The target is bacterial large ribosomal subunit protein bL17.

Target sequence (its residues carry no prefix below): MRHNNSGRRLGRTTSHRIAMFRNMVTSLLNHERIVTTDAKAKEIRSVAEKMITLGKRGDLHAHRQAAAYIREKSVVTKLFSTIAPRYKDRAGGYTRIIKLGQRLGDAASLSVIELVEEAAPQQS

Starting antibody Fv (H: for heavy and L: for light, each chain numbered sequentially): VH: EVTLKESGPALVKPTQTLTLTCTFSGFDIAKGDIKAGWIRQPPGKALEWLANIRSSLRKFYNPSLKNRLTISKDTSKNQVVLTMTNMDPVDTATYYCARDEDVAFRVWGQGTMVTVSS VL: DIQMTQSPSSLSASVGDRVTITCLASEDIMLLLAWYQQKPGKAPKLLIYAAVILKSGVPSRFSGSGSGTDYTLTISSLQPEDFATYYCQQSFSSAYTFGGGTKVEIK

Structure prediction before any mutation:
């Protein structure tokens, strides 16, 4: 369970924030890296790793759960056929966050969030 | 400090295969998930991206050139290697290697001029 | 394939001028854009990455802005050493693309 106030305040978040996170996770899985604020990177990291865990399960129930969140069918296909097999021998930590620093003139701190490079998957 | 240096032939005949190497100094590419790319620039013209290597499994090529290009790592020599087949005079350019540091090419080699002529 | 349209292709300016260069992407590139400076006979140098972050050691007169498909490099007060060709480059897709370049010349 997450303690980032998600259960206490997430229901008061506008539908626009929820849609934004779904779009960002979809984009991260599709392109395998994106730039965002440090806070948003941390938020979407947990969801993206849950999606990869669903892809590793590979059953129909997992596919339906991933498809309910991910905005694009082609990205769901990529998750199950390409991304998840890459990590079959890894128990977690499928993403990393690289801090980029602040842009000149404001306080926003930016990060790259990307999928971790892995060795070739083992034959099963 | 990581530095990169391109090496290869200055002159290539049409139809021959070009092999360029990019030697890293100050970093062991066997120990890291090094990301690198190749970019060319014809005389007086714009930069053109050729290829990136992010891992042995993740290689990416300019779609217009993909059947001619191969990128690889040679960790024993601390090098990234580009091979380009069927060279033509229009491929005459300065060829650069560069380190991809997640969102940009932060460190570039000095470039090597390759001329393709009879 | 993401096309990068850079404008203008060239411009003439005086020392002290404010210079603005634009780069248009054919689709949303999510801030994954870099700006490079290239002087004749030299390799390009990175100025700005992630659209808005100044590389360490680059003068603060350089700035980047934009989002989505529209990005801008600004030089707030042009200096003699800033006469060069500038390129944008997207890294959003696995097939990187450069803009056509903008040559900044002395007036």
């Amino acid at each position: 369970m997450r303690h980032n106030n998600s259960g206490r305040r997430l229901g008061r978040t506008t539908s626009h924030r929820i849609a934004m996170f779904r779009n960002m996770v979809t984009s991260l899985l599709n392109h395998e890296r994106i730039v965002t604020t440090d806070a948003k990177a941390k938020e979407i990291r947990s969801v993206a790793e849950k999606m990869i865990t669903l892809g590793k399960r590979g059953d129909l129930h997992a596919h339906r759960q991933a498809a309910a969140y991910i905005r694009e069918k082609s990205v769901v296909t990529k998750l199950f056929s390409t991304i998840a097999p890459r990590y079959k021998d890894r128990a977690g930590g499928y993403t990393r966050i690289i801090k980029l620093g602040q842009r000149l003139g404001d306080a926003a701190s930016l990060s790259v969030i990307e999928l971790v490079e892995e060795a070739a998957p083992q034959q099963s | 400090e990581v530095t990169l240096k391109e090496s290869g032939p200055a002159l290539v005949k049409p139809t021959q295969t070009l092999t360029l190497t990019c030697t890293f100094s100050g970093f062991d590419i066997a120990k890291g998930d090094i990301k690198a790319g190749w970019i060319r620039q014809p005389p007086g013209k714009a930069l053109e991206w050729l290829a990136n290597i992010r891992s042995s499994l993740r290689k990416f090529y300019n779609p217009s050139l993909k059947n001619r290009l191969t990128i690889s790592k040679d960790t024993s020599k601390n090098q990234v290697v580009l091979t380009m087949t069927n060279m033509d005079p229009v491929d005459t350019a300065t060829y650069y290697c560069a380190r991809d540091e997640d969102v940009a090419f932060r460190v570039w080699g000095q470039g090597t001029m390759v001329t393709v002529s009879s | 394939d993401i096309q990068m349209t850079q404008s203008p292709s060239s411009l003439s300016a005086s020392v002290g001028d404010r210079v603005t260069i634009t780069c248009l992407a054919s689709e949303d590139i999510m801030l994954l854009l870099a700006w490079y400076q290239q002087k004749p006979g030299k390799a390009p140098k990175l100025l700005i990455y992630a659209a808005v972050i100044l590389k360490s050691g680059v003068p603060s007169r350089f700035s980047g802005s934009g989002s989505g498909t529209d990005y801008t490099l600004t030089i707030s007060s042009l200096q003699p050493e800033d006469f060069a060709t500038y390129y944008c480059q997207q890294s959003f897709s696995s097939a990187y693309t450069f803009g056509g370049g903008t040559k900044v010349e002395i007036k």

All structures and outcomes here come from computational predictions of the binding interface, not from measurements.

## Trial 1: H:Arg58Tyr

H:Arg58, in CDR-H2, forms salt bridges with the target's Glu32 and Glu117, but also sits near the like-charged Arg86. With tyrosine, predicted binding is unchanged, so the starting design remains the incumbent.

The pose shifts, and the tyrosine lies against Glu117, Glu118 and Ala119, hydrogen bonding to their backbone. These contacts may roughly repay the lost salt bridges.

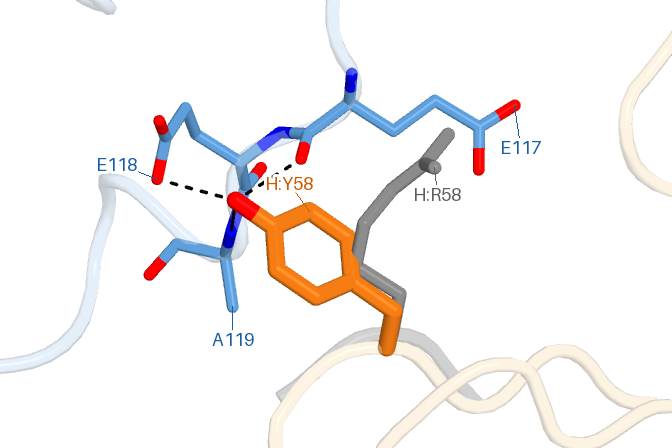
H:Arg58Tyr with the old binder overlaid on the new pose, showing the old side chain in gray, the new one in orange, and target Glu117, Glu118 and Ala119 in blue. Here and below, any dashes link polar atoms that lie close in one sampled model; the discussion ignores those that don't recur across predictions.

## Trial 2: H:Val103Pro

H:Val103 in CDR-H3 only grazes Val35 and Val112. Proline here is predicted to be harmful and is dropped.

No reliable pose emerges, so there are no new contacts to interpret. Proline restricts the backbone and removes its amide hydrogen, which could distort the loop.

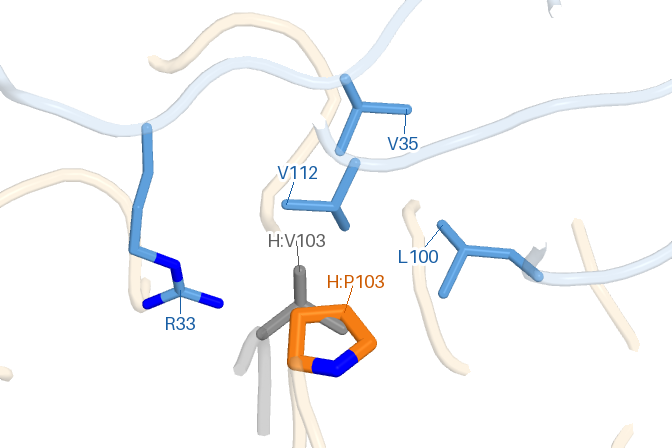
H:Val103Pro with target Arg33, Val35, Leu100 and Val112.

## Trial 3: H:Leu57Asp

This mutation puts an acid in place of a CDR-H2 leucine that just brushes Ala119. The variant ranks far better and becomes the incumbent.

The aspartate itself hardly reaches Ala120, and the main changes lie elsewhere. H:Asp33 gains a salt bridge to Arg96, and H:Ser56 a hydrogen bond to Glu117. H:Asp102 escapes the like charge of Glu114 but loses its backbone hydrogen bond to Arg33, while H:Lys35 comes close to that arginine. The benefit is probably indirect: an acid between H:Arg54 and H:Arg58 may settle this positively charged loop.

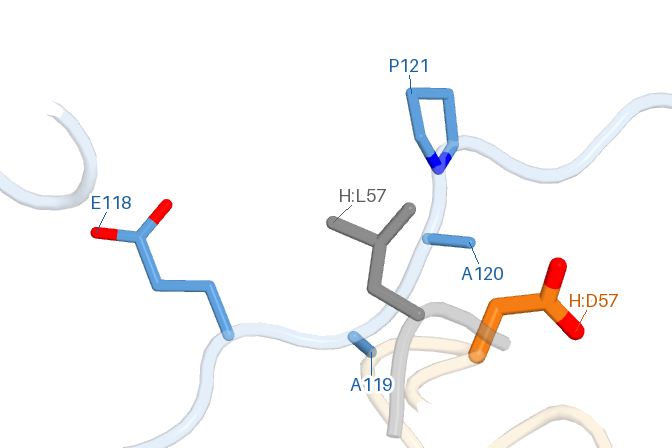
H:Leu57Asp with target Glu118, Ala119, Ala120 and Pro121.

## Trial 4: H:Asp33Glu

H:Asp33 in CDR-H1 now pairs with Arg96, and glutamate lengthens it by one methylene. The change is predicted to be harmless but no help, and aspartate stays.

The salt bridge survives, but the longer acid also approaches Glu114. Extra reach seems to buy nothing when the partner is already in range.

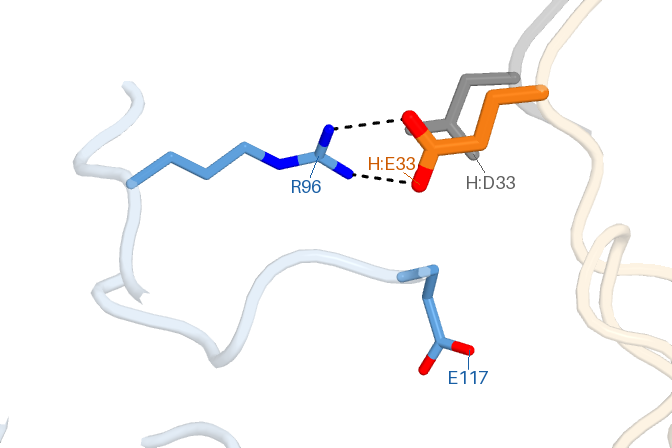
H:Asp33Glu with target Arg96 and Glu117.

## Trial 5: H:Asp100Leu

In the incumbent, H:Asp100 of CDR-H3 forms a salt bridge with Arg33. Swapping it for leucine is predicted to destabilize the complex, and the mutation is set aside.

Leucine finds no lasting contact with the target, and L:Phe92 comes away from Ser27. The likely cost is leaving the arginine without this countercharge.

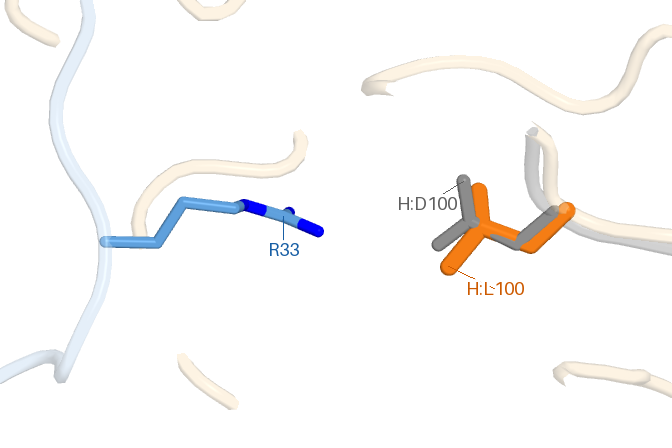
H:Asp100Leu with target Arg33.

## Trial 6: L:Ile53Leu

L:Ile53 in CDR-L2 rests against the target's Leu100, Gly101 and Leu110. With its isomer leucine, predicted binding is improved, and the mutation joins H:Leu57Asp in the incumbent.

Leucine keeps those contacts and extends to Gln102 and Arg103. Since size and hydrophobicity scarcely change, shape is the probable explanation: branching farther from the backbone may let the side chain follow this stretch of the target more closely.

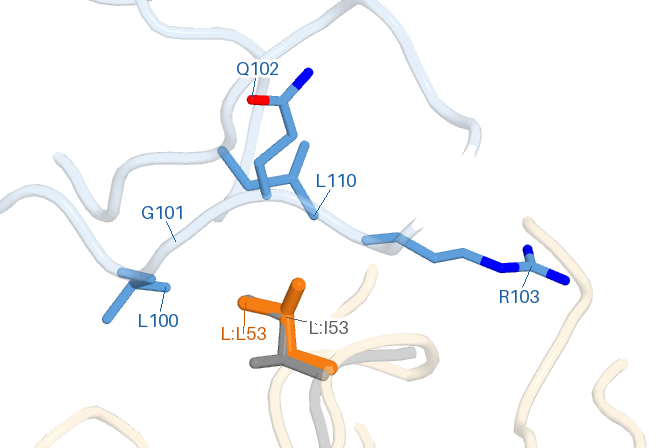
L:Ile53Leu with target Leu100, Gly101, Gln102, Arg103 and Leu110.

## Trial 7: L:Met30Phe

L:Met30 in CDR-L1 leans on Ile34 and shares a backbone-to-backbone hydrogen bond with Val35. Phenylalanine ranks about level with the incumbent, so methionine is retained.

Both interactions persist, and the ring also reaches Met24 and Ser27 on a target helix. However, L:Tyr49 loses its packing against Leu100, as does L:Ala50 against Val35. The local gain may be cancelled by a looser fit nearby.

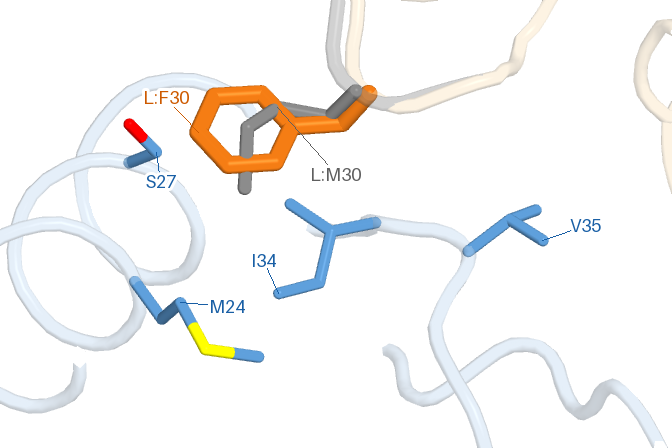
L:Met30Phe with target Met24, Ser27, Ile34 and Val35.

## Trial 8: H:Asp100Glu

Here H:Asp100, the salt-bridge partner of Arg33, is lengthened with its charge intact. The variant is predicted to bind more tightly and takes over as the incumbent.

Glutamate makes the same salt bridge, so the contacts alone do not explain the gain. A longer, more flexible side chain may meet the arginine at a better distance or angle.

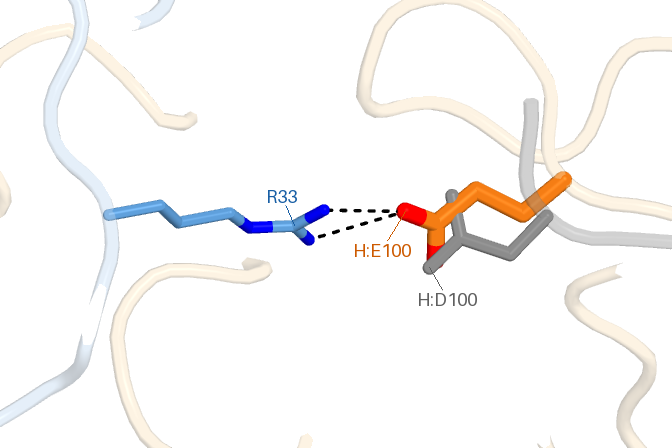
H:Asp100Glu with target Arg33.

## Trial 9: L:Leu32Tyr

L:Leu32 in CDR-L1 sits against the target strand formed by Arg33, Ile34 and Val35. With tyrosine, predicted binding is sharply reduced, and the incumbent stands.

The modelled complex is too uncertain for its contacts to be read. Plausibly, a long, rigid ring with a polar tip cannot fit where leucine meets the strand.

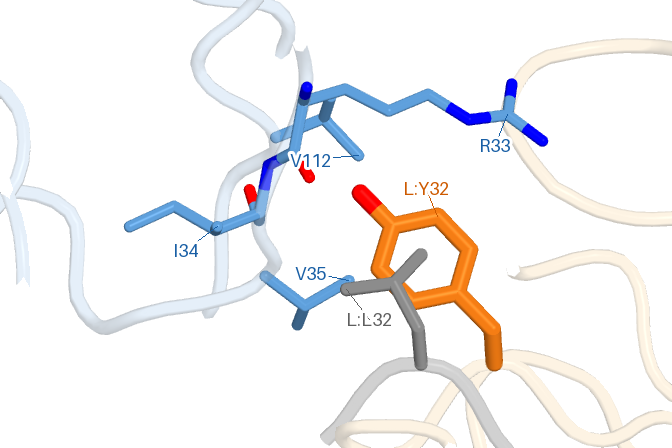
L:Leu32Tyr with target Arg33, Ile34, Val35 and Val112.

## Trial 10: L:Tyr96Ser

L:Tyr96 in CDR-L3 hydrogen bonds to Arg33. Cutting it back to serine is predicted to be harmless, though with no advantage it is not carried forward.

Serine makes no consistent contact with the target. The tyrosine's hydrogen bond therefore looks dispensable, perhaps because Arg33 has other partners, including H:Glu100.

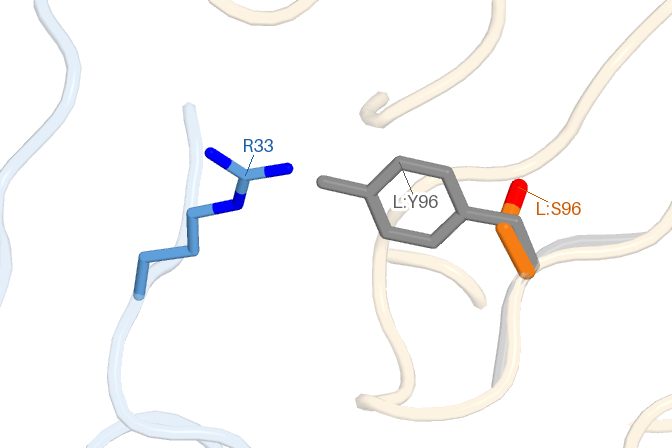
L:Tyr96Ser with target Arg33.

## Trial 11: L:Phe92Leu

L:Phe92, also in CDR-L3, covers the helical residues Ser27 and His31. Leucine leaves predicted binding essentially unchanged, and phenylalanine stays.

The smaller side chain still touches His31 but gives up Ser27. This suggests that neither aromaticity nor the Ser27 contact contributes much here.

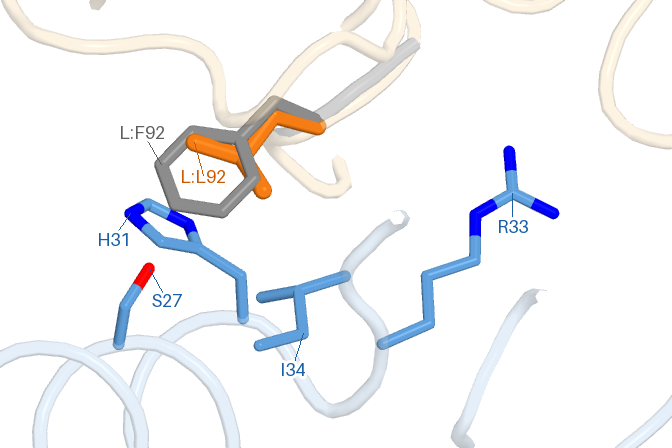
L:Phe92Leu with target Ser27, His31, Arg33 and Ile34.

## Trial 12: L:Leu32Val

This mutation shortens L:Leu32, which contacts Arg33, Ile34 and Val35. The variant ranks about the same as the incumbent and does not replace it.

Valine holds on to Ile34 and Val35 but no longer reaches Arg33. Also lost are a hydrogen bond from L:Ser91 to Arg33, and the packing of H:Ser56 against Glu117 and L:Tyr49 against Leu100. Why these losses cost so little is unclear. Taken with the tyrosine result, the position seems to tolerate a smaller aliphatic residue much more readily than a bulky aromatic one.

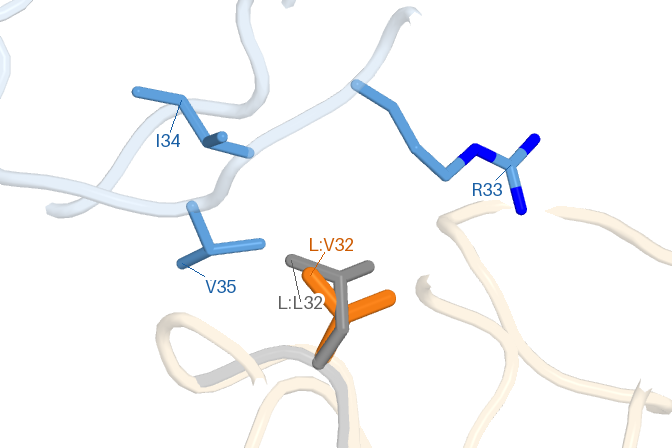
L:Leu32Val with target Arg33, Ile34 and Val35.

## Trial 13: H:Glu100Thr

H:Glu100, paired with Arg33, is replaced by threonine, which is short, polar and neutral. The variant is predicted to bind far more weakly, so glutamate is kept.

Threonine has no stable contact with the target. H:Lys35 moves away from Arg33 and loses its salt bridge to Glu114, while H:Asp102 trades packing against Leu100 for a backbone hydrogen bond to Arg33. Since both leucine and threonine rank below the acids they replace, the likely requirement is a negative charge that reaches Arg33.

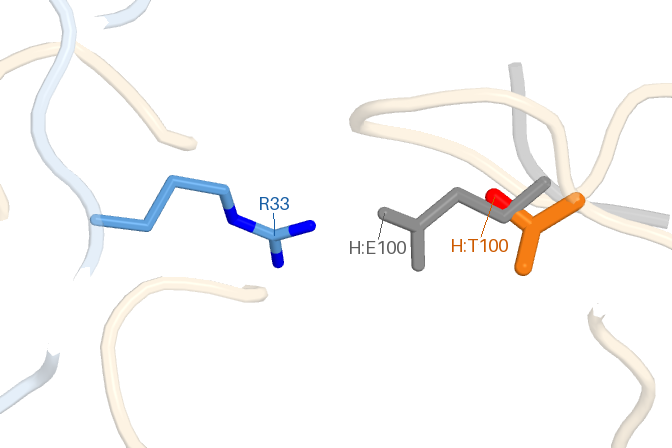
H:Glu100Thr with target Arg33.

## Trial 14: L:Tyr49Phe

The framework residue L:Tyr49 lies against the target's Leu100 and hydrogen bonds to its backbone. Removing the hydroxyl is predicted to be neutral, and the incumbent keeps tyrosine.

Phenylalanine cannot make that bond and only skims Leu100. The bond may be worth little overall, as often happens when both partners could bond to water instead.

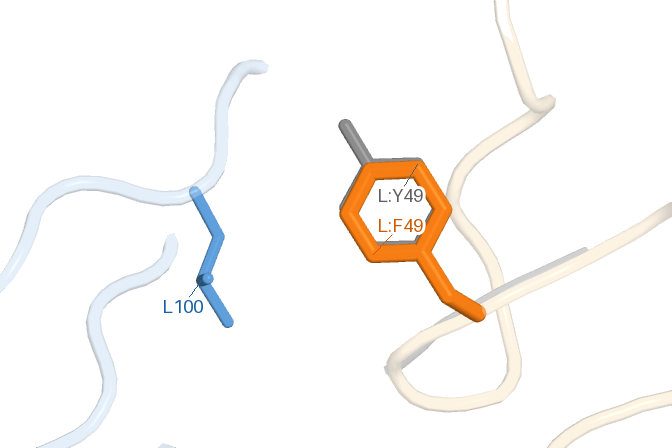
L:Tyr49Phe with target Leu100.

## The resulting design

The best design combines H:Leu57Asp/H:Asp100Glu/L:Ile53Leu. It ranks far better than the start, and its interface is predicted with confidence.

Final sequence: VH: EVTLKESGPALVKPTQTLTLTCTFSGFDIAKGDIKAGWIRQPPGKALEWLANIRSSDRKFYNPSLKNRLTISKDTSKNQVVLTMTNMDPVDTATYYCAREEDVAFRVWGQGTMVTVSS VL: DIQMTQSPSSLSASVGDRVTITCLASEDIMLLLAWYQQKPGKAPKLLIYAAVLLKSGVPSRFSGSGSGTDYTLTISSLQPEDFATYYCQQSFSSAYTFGGGTKVEIK

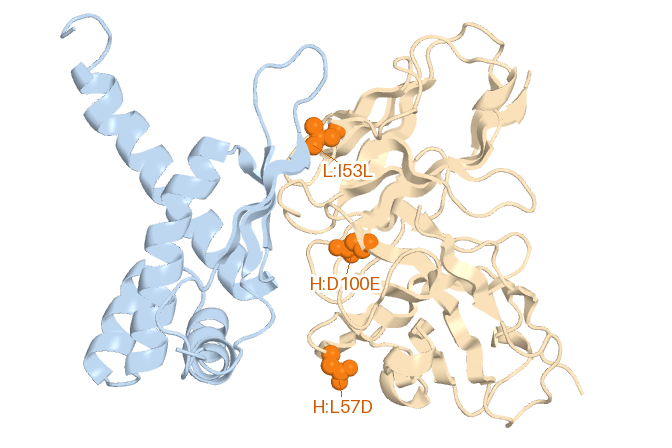
The whole final complex, with the target in pale blue, the binder in pale orange, and the side chains that differ from the start as orange spheres.

## What bL17 wants from a binder

The predictions most clearly favor an acid at H:100 facing the target's Arg33, with glutamate ahead of aspartate. They also strongly favor aspartate over leucine at H:57, apparently through its effect on neighboring contacts. In the final model, the surrounding polar network pairs H:Asp33 with Arg96, H:Lys35 with Glu114, and H:Arg54, H:Ser56 and H:Arg58 with Glu117.

The light chain supplies much of the packing. Here the predictions prefer leucine to isoleucine at L:53, against Leu100 through Arg103 and Leu110, and a modest aliphatic side chain at L:32, against Ile34 and Val35. There is some latitude at H:33, H:58, L:30, L:49, L:92 and L:96, although each was tested with only one substitution, made on its own.

The changes to avoid, by these predictions, are an uncharged residue at H:100, a bulky ring such as tyrosine at L:32, and proline at H:103.